# Substitutions in a minibinder against a cadherin-like protein

The target is a cadherin-like beta sandwich domain-containing protein from Chloroflexota.

Target sequence: MAQIWGPSSGRPVPRLLASLLCEDAATSSGLADGRVTLQRVFFDLYADAFPAGFDRLTVVNFWAAGEASGRAAVPAHRVTVRIVAPDGAEVARGEAELAFPAGAVTVVQVVYFPGLVLPEPGRCTVEVSLDDAAVHTYTLHVTGLAEEEVGDESR

Starting binder: MSEEETERYRRQIRYSLRAIEEMMADPALAAAFFGYGGREPDPDDVRAQYQRGFEIMRNQLRKLLAKLDRGEDLTRRERRFVREFYEKARRALQ

The predicted pose of the binder on its target:
Amino acid sequence: MAQIWGPSSGRPVPRLLASLLCEDAATSSGLADGRVTLQRVFFDLYADAFPAGFDRLTVVNFWAAGEASGRAAVPAHRVTVRIVAPDGAEVARGEAELAFPAGAVTVVQVVYFPGLVLPEPGRCTVEVSLDDAAVHTYTLHVTGLAEEEVGDESR
Amino acid sequence: MSEEETERYRRQIRYSLRAIEEMMADPALAAAFFGYGGREPDPDDVRAQYQRGFEIMRNQLRKLLAKLDRGEDLTRRERRFVREFYEKARRALQ
């Protein structure tokens, strides 16, 4: 039997179902139905020179409204996505409102990071926050391609 | 590097540093530099993201200029960064 929630204390919050990195995301039927096409999903990036610019990095978040409140409108929430370099510096931040249209159980949220520059190779952190509380973190691996530094002056 | 190559890189770095100031002031130039044509992001987010990126690039260009001023050669990676940045900046500013 489902748990009964009181009006002021029982409202569930959205749950993050998944967060993925890709070059782009396209919605042919709108975000309300939760369906997207993800182009070139990845967890790592490569560069032969640093700082490195990446033209297309997109974070796609999949949210669920929660179990108990299918009758009431879900309040809007603030979502923040941060990308943090290996040295702890924030290199990107995207913010978006999360709202569920009436009757929607899931929402797909696309956050673009134009002009992303990664200063060095290593393990970057992607952090997803809901209303200023981190709900998920994961690694973006940035790999420098091997190159000899000594003796390449002749080029 | 030859003296001619060194002076070429120095000129490219100086051009690129001036270009960064223009691109940080004008989001349309910044977008042209990065080649971004995706969805319309929040204007405040776009400005802050470009600024962070250009600050990182500016710091590296300043470091490389100082390296040349000390008489040190740029590595292959550093030369590629300078050339590629310069070409992208030049195209963005026309």

All structures and outcomes here are computed predictions, not laboratory measurements.

## Mutant 1

Q: Binder Arg79, in helix 4, grazes target Asp152. Is p.Arg79Tyr predicted to be tolerated without loss of affinity?

A: Yes, predicted affinity is essentially unchanged. Tyrosine finds no lasting contact, suggesting a peripheral position. The starting design remains the parent, the best design so far.

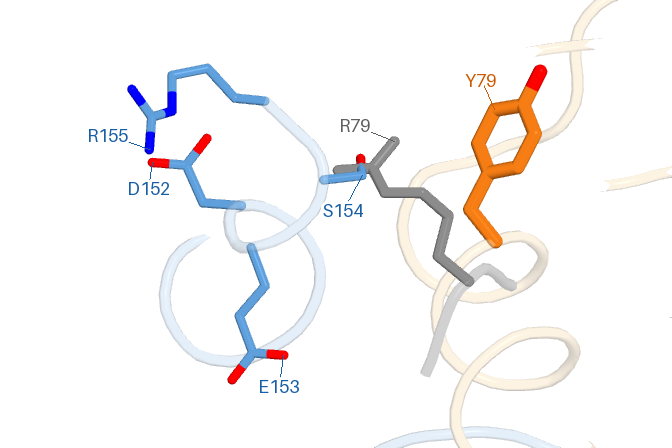
Binder p.Arg79Tyr near target Asp152 and Glu153, with the old side chain gray, the new orange and target residues blue. The close-ups each come from a single predicted structure, whose polar contacts are dashed; the discussion ignores those that don't recur across predictions.

## Mutant 2

Q: Binder Gly53 (helix 3) brushes target Gly115 and Val117, while binder Arg76 (helix 4) meets target Glu147. Is the p.Gly53Ser, p.Arg76Lys mutant a stronger predicted binder?

A: Yes, stronger, and it becomes the parent. Ser53 hydrogen-bonds to the target's Gly115 backbone and packs against its Val117; Lys76 meets target Glu153. The added hydroxyl plausibly anchors the helix, though neither substitution is tested alone.

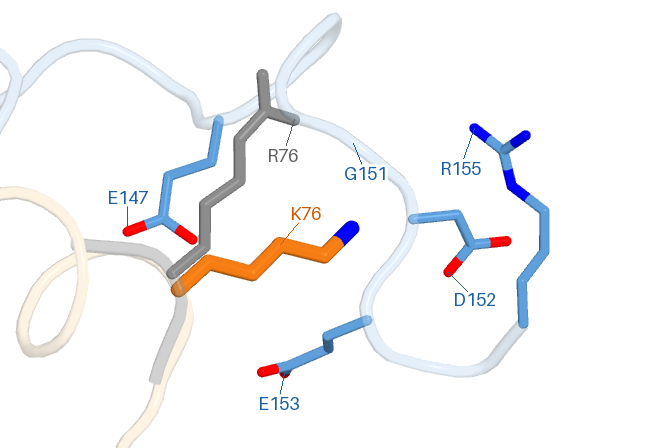
Binder p.Arg76Lys near target Glu147 and Glu153.

## Mutant 3

Q: Binder loop residue Tyr36 rests on target Pro114, and binder Met57 (helix 3) on target Val117. With p.Tyr36Leu and p.Met57Gly, is predicted binding stronger or weaker?

A: Weaker, so the parent stays. Leu36 touches target Asp55 and Pro114, but Gly57 loses contact. Glycine removes hydrophobic packing and can destabilize helices, making it the likelier culprit.

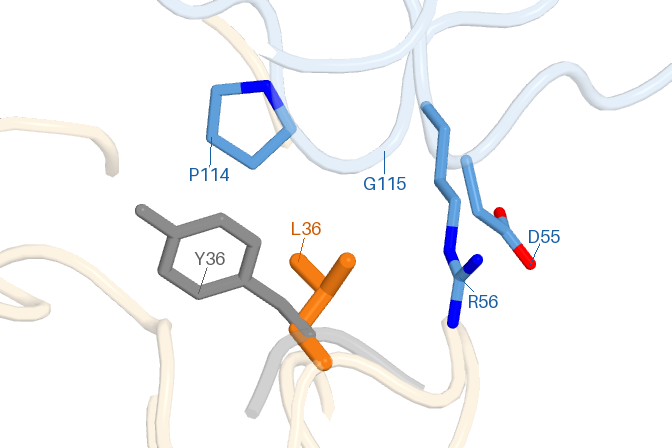
Binder p.Tyr36Leu near target Asp55 and Pro114.

## Mutant 4

Q: Binder loop residue Gly38 has no stable contact; binder Ile56 (helix 3) packs against target Pro51, Val117 and Pro119. Do p.Gly38Ala and p.Ile56Val improve predicted binding?

A: No, the prediction regresses, and both are dropped. Val56 keeps the same partners, and Ala38 gains none. The smaller valine may pack less snugly, or alanine may strain the loop.

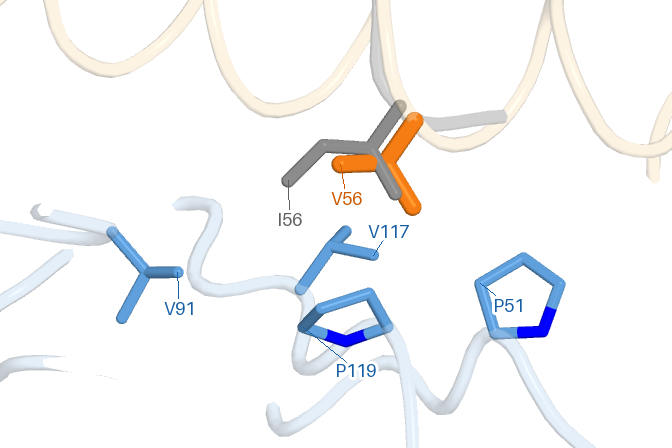
Binder p.Ile56Val beside target Pro51, Val117 and Pro119.

## Mutant 5

Q: Binder loop residue Arg39 grazes target Arg56, and binder Met57 contacts target Val117. Are p.Arg39Pro and p.Met57Phe predicted to be tolerated without loss of affinity?

A: Yes, predicted affinity even improves, and both are kept. Phe57 spans target Pro51 and Val117, while Pro39 skims target Tyr112. The ring may cover this hydrophobic patch better, and proline may stiffen the loop.

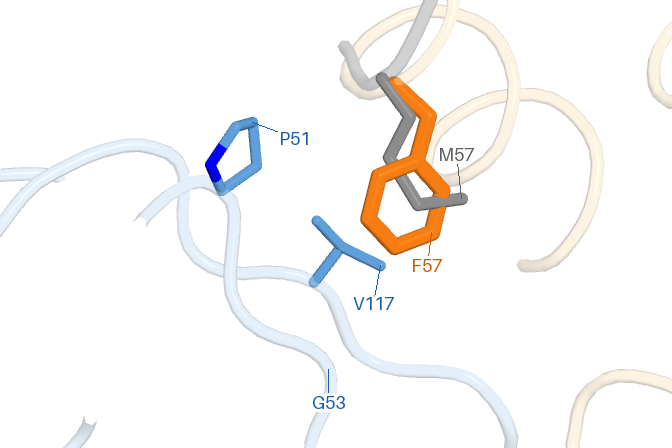
Binder p.Met57Phe beside target Pro51 and Val117.

## Mutant 6

Q: Binder Gln49 (helix 3) hydrogen-bonds to the target's Val91 backbone and touches its Ala92. Is p.Gln49Asn a stronger predicted binder?

A: No, it is predicted to bind about as well, so the parent stays. The shorter amide still touches target Ala92 and bonds to the target's Arg93 backbone, apparently an even trade.

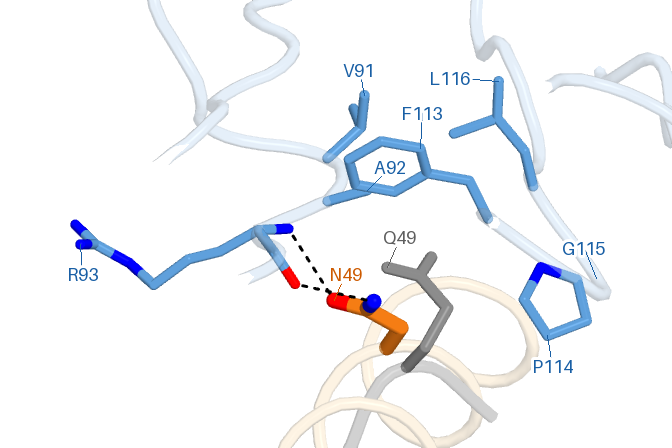
Binder p.Gln49Asn along target Val91, Ala92 and Arg93.

## Mutant 7

Q: Binder Glu84 (helix 4) has no persistent target contact. With p.Glu84Gln, is predicted binding stronger or weaker?

A: Stronger, giving a new parent. Gln84 hydrogen-bonds to target Asp48. A neutral amide can donate a hydrogen bond to a carboxylate that probably repelled glutamate.

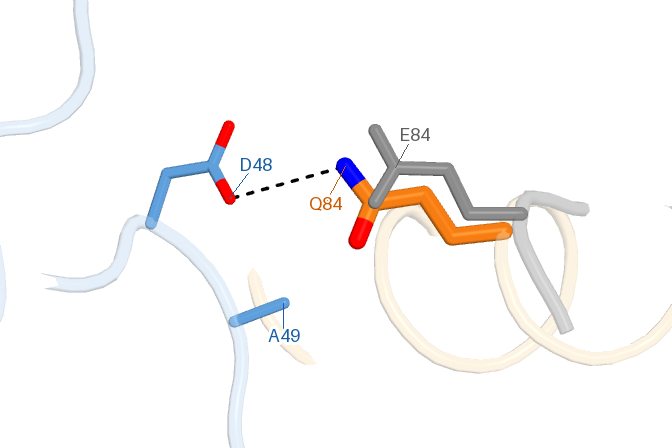
Binder p.Glu84Gln near target Asp48 and Ala49.

## Mutant 8

Q: Binder Asp45 (helix 3) lacks a steady partner; binder Lys76 touches target Glu147 and forms a salt bridge with target Glu149. Do p.Asp45Gln and p.Lys76Arg improve predicted binding?

A: Yes, the prediction improves, and both carry forward. Gln45 packs against target Gly94, while the restored Arg76 touches target Glu149 without the bridge. Binder Arg52 gains a salt bridge to target Glu90. Shedding negative charge near an acidic strand may help, but the credit cannot be divided.

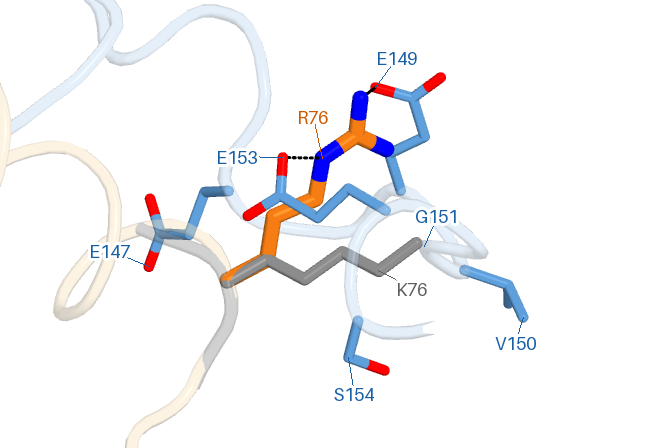
Binder p.Lys76Arg near target Glu147 and Glu149.

## Mutant 9

Q: Binder Gln45 lies against target Gly94, and binder Gln49 engages target Val91 and Ala92. Are p.Gln45Asp and p.Gln49Asn predicted to be tolerated without loss of affinity?

A: No, predicted affinity falls sharply, and the parent stands. Asp45 and Asn49 bond to the backbones of target Glu95 and Arg93, respectively. Mutant 6 carried this same pair harmlessly on an earlier parent, and the contacts do not explain so large a drop.

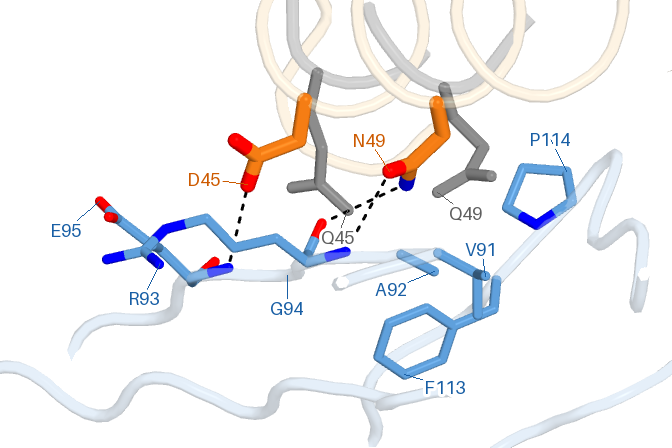
Binder p.Gln45Asp and p.Gln49Asn along target Val91 to Glu95.

## Mutant 10

Q: Binder Arg80 (helix 4) holds target Asp48 by a salt bridge and a backbone hydrogen bond, and touches target Ala49. Is p.Arg80His a stronger predicted binder?

A: No, predicted binding is similar, and arginine stays. Histidine touches both residues and hydrogen-bonds to target Asp48, which seems sufficient without the bridge.

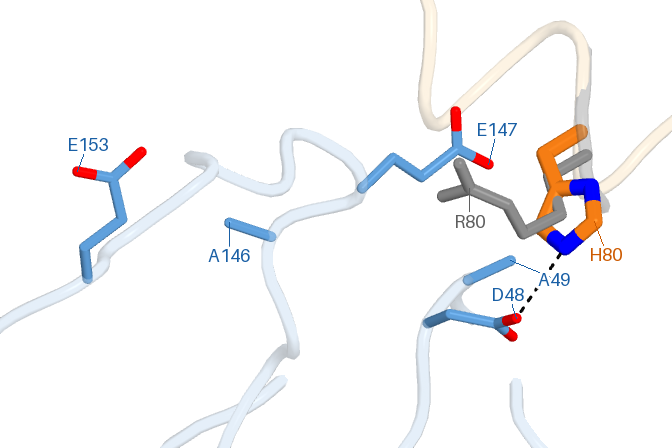
Binder p.Arg80His beside target Asp48 and Ala49.

## Mutant 11

Q: Binder Glu5 (helix 1) makes no lasting contact; binder Phe81 (helix 4) packs against target Phe50 and Pro51. With p.Glu5Thr and p.Phe81Lys, is predicted binding stronger or weaker?

A: Much weaker, and both are discarded. The mutant cannot be placed reliably on the target, so its contacts are unknown. Putting a charge into a hydrophobic contact is the likely, though unisolated, cause.

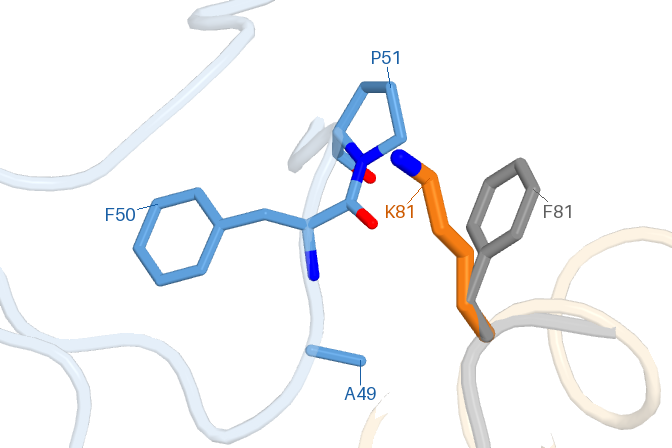
Binder p.Phe81Lys, overlaid on the parent's pose, near target Phe50 and Pro51.

## Mutant 12

Q: Binder Gln49 bonds to the target's Val91 backbone, and binder Phe57 covers target Pro51 and Val117. Do p.Gln49Phe and p.Phe57Met improve predicted binding?

A: No, the prediction regresses steeply, and the parent stays. Phe49 packs against target Phe113 and Pro114 but cannot supply the hydrogen bond, while Met57 loses target Pro51. Both losses may contribute.

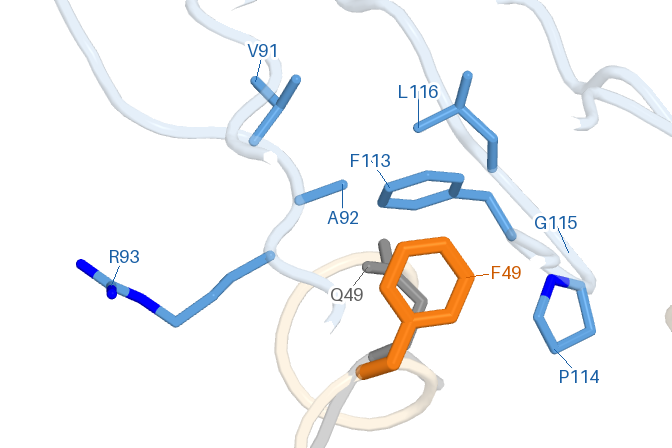
Binder p.Gln49Phe among target Val91, Phe113 and Pro114.

## Mutant 13

Q: In the binder's loop, Tyr36 rests on target Tyr112 and Pro114, and Gly37 brushes target Arg56. Are p.Tyr36Gln and p.Gly37Arg predicted to be tolerated without loss of affinity?

A: Yes, predicted affinity holds level, though neither is kept. Gln36 loses contact, and Arg37 packs against target Arg56 despite their like charges. This loop appears forgiving.

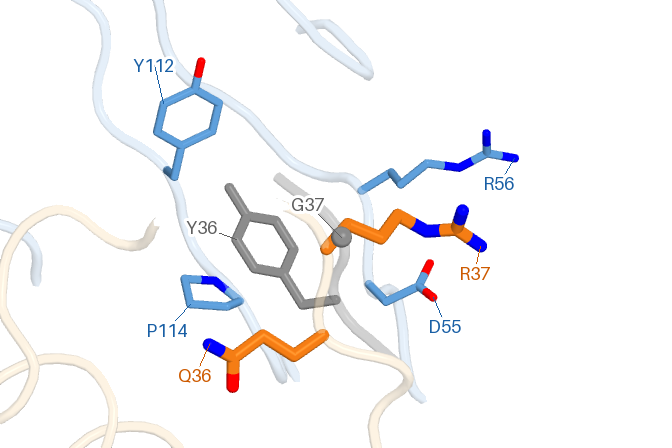
Binder p.Tyr36Gln and p.Gly37Arg near target Arg56, Tyr112 and Pro114.

## Mutant 14

Q: Binder Gln45 packs against target Gly94. Is p.Gln45Thr a stronger predicted binder?

A: No, it is predicted to bind comparably, so glutamine stays. Threonine only skims target Arg93, and binder Arg52 loses its salt bridge to target Glu90. Neither former contact looks essential.

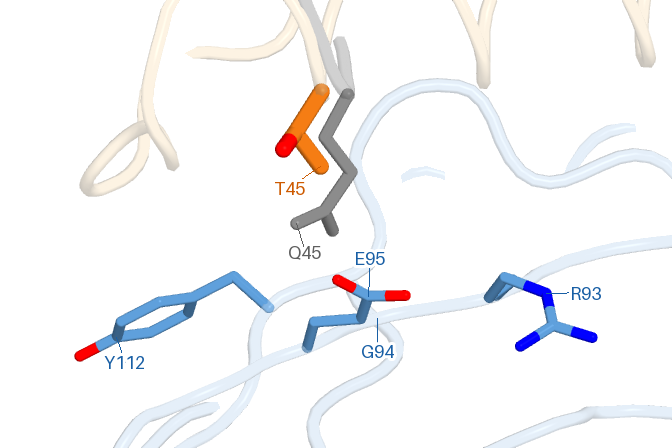
Binder p.Gln45Thr near target Arg93 and Gly94.

## Mutant 15

Q: Binder Gln49 engages target Val91 and Ala92. Binder Arg77 (helix 4) touches target Ala49 and Phe50 and forms a salt bridge with target Glu147. With p.Gln49Met and p.Arg77Leu, is predicted binding stronger or weaker?

A: Weaker, and neither is adopted. Met49 shifts to target Phe113 and Pro114, and Leu77 touches only target Ala146. As in mutant 12, position 49 loses its backbone hydrogen bond, a plausible cost alongside the reduced packing at 77.

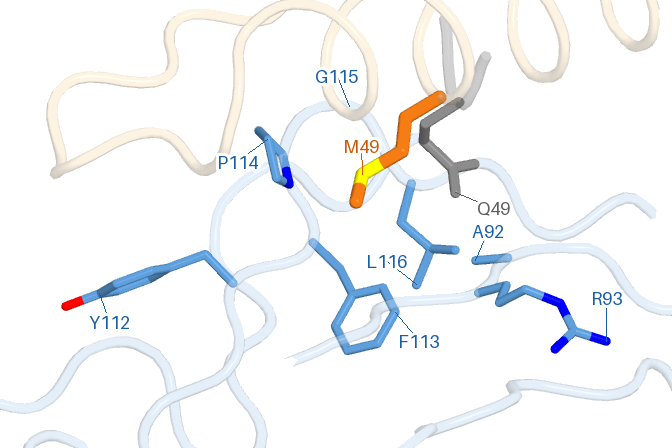
Binder p.Gln49Met near target Ala92, Phe113 and Pro114.

## Mutant 16

Q: Binder Arg52 (helix 3) makes a salt bridge and a backbone hydrogen bond with target Glu90, and touches target Val91. Does p.Arg52Gln improve predicted binding?

A: No, the prediction is neither better nor worse, and the parent remains. Glutamine preserves the backbone bond and the packing, so the charge seems dispensable.

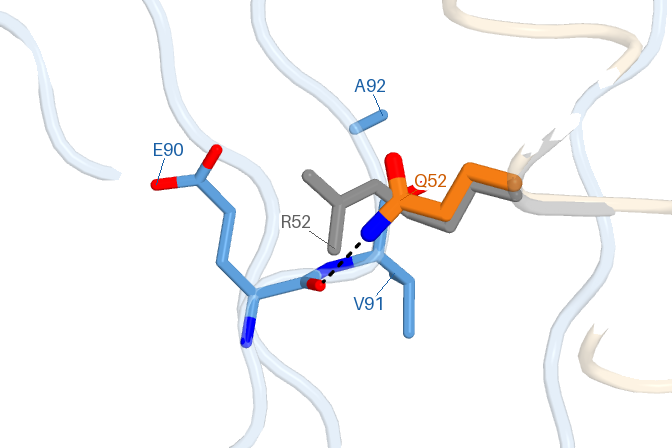
Binder p.Arg52Gln beside target Glu90 and Val91.

## Mutant 17

Q: Binder Arg77 contacts target Ala49, Phe50 and Glu147. Is p.Arg77Tyr predicted to be tolerated without loss of affinity?

A: Yes, predicted affinity is about equal, and the parent is retained. Tyrosine lies against target Asp48, Ala49 and Phe50, and this packing may offset the lost salt bridge.

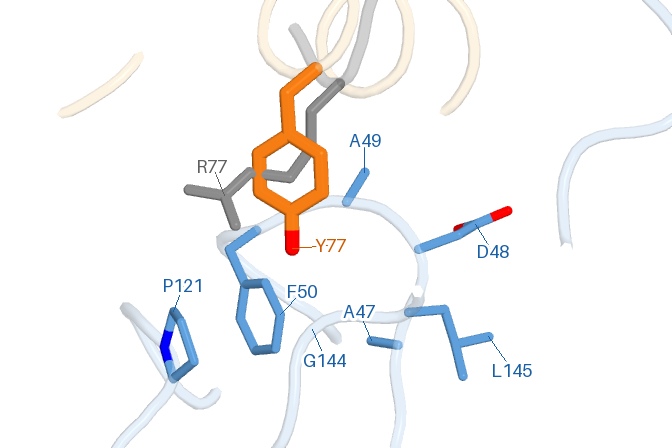
Binder p.Arg77Tyr beside target Asp48, Ala49 and Phe50.

## The best design

Mutant 8 is the best overall, predicted to bind far better than the starting design. It carries p.Arg39Pro, p.Asp45Gln, p.Gly53Ser, p.Met57Phe and p.Glu84Gln.

Final binder: MSEEETERYRRQIRYSLRAIEEMMADPALAAAFFGYGGPEPDPDQVRAQYQRSFEIFRNQLRKLLAKLDRGEDLTRRERRFVRQFYEKARRALQ

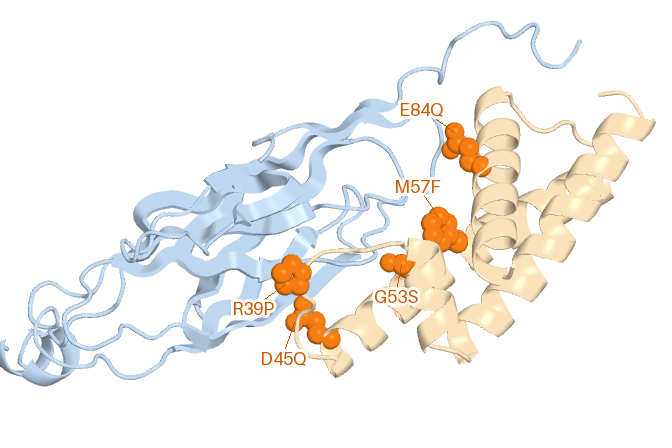
The final complex, with the target pale blue, the binder pale orange and side chains that differ from the start as orange spheres.

## What the target wants

The predictions favor a hydrophobic center, with binder Ile56, Phe57 and Phe81 covering target Phe50, Pro51, Val117 and Pro119. Around it they favor hydrogen-bonding side chains: binder Gln49 and Ser53 for the backbones of target Val91 and Gly115, and binder Gln84 for target Asp48. Binder positions 52, 77 and 80 each accept a replacement that keeps packing and hydrogen-bonding capacity without a salt bridge.

They disfavor smaller or charged residues in the center, hydrophobic residues at binder position 49, and Asp45 with Asn49 in the final design, although all these warnings come from paired substitutions. The one isolated gain argues against placing an acid at binder position 84, facing target Asp48.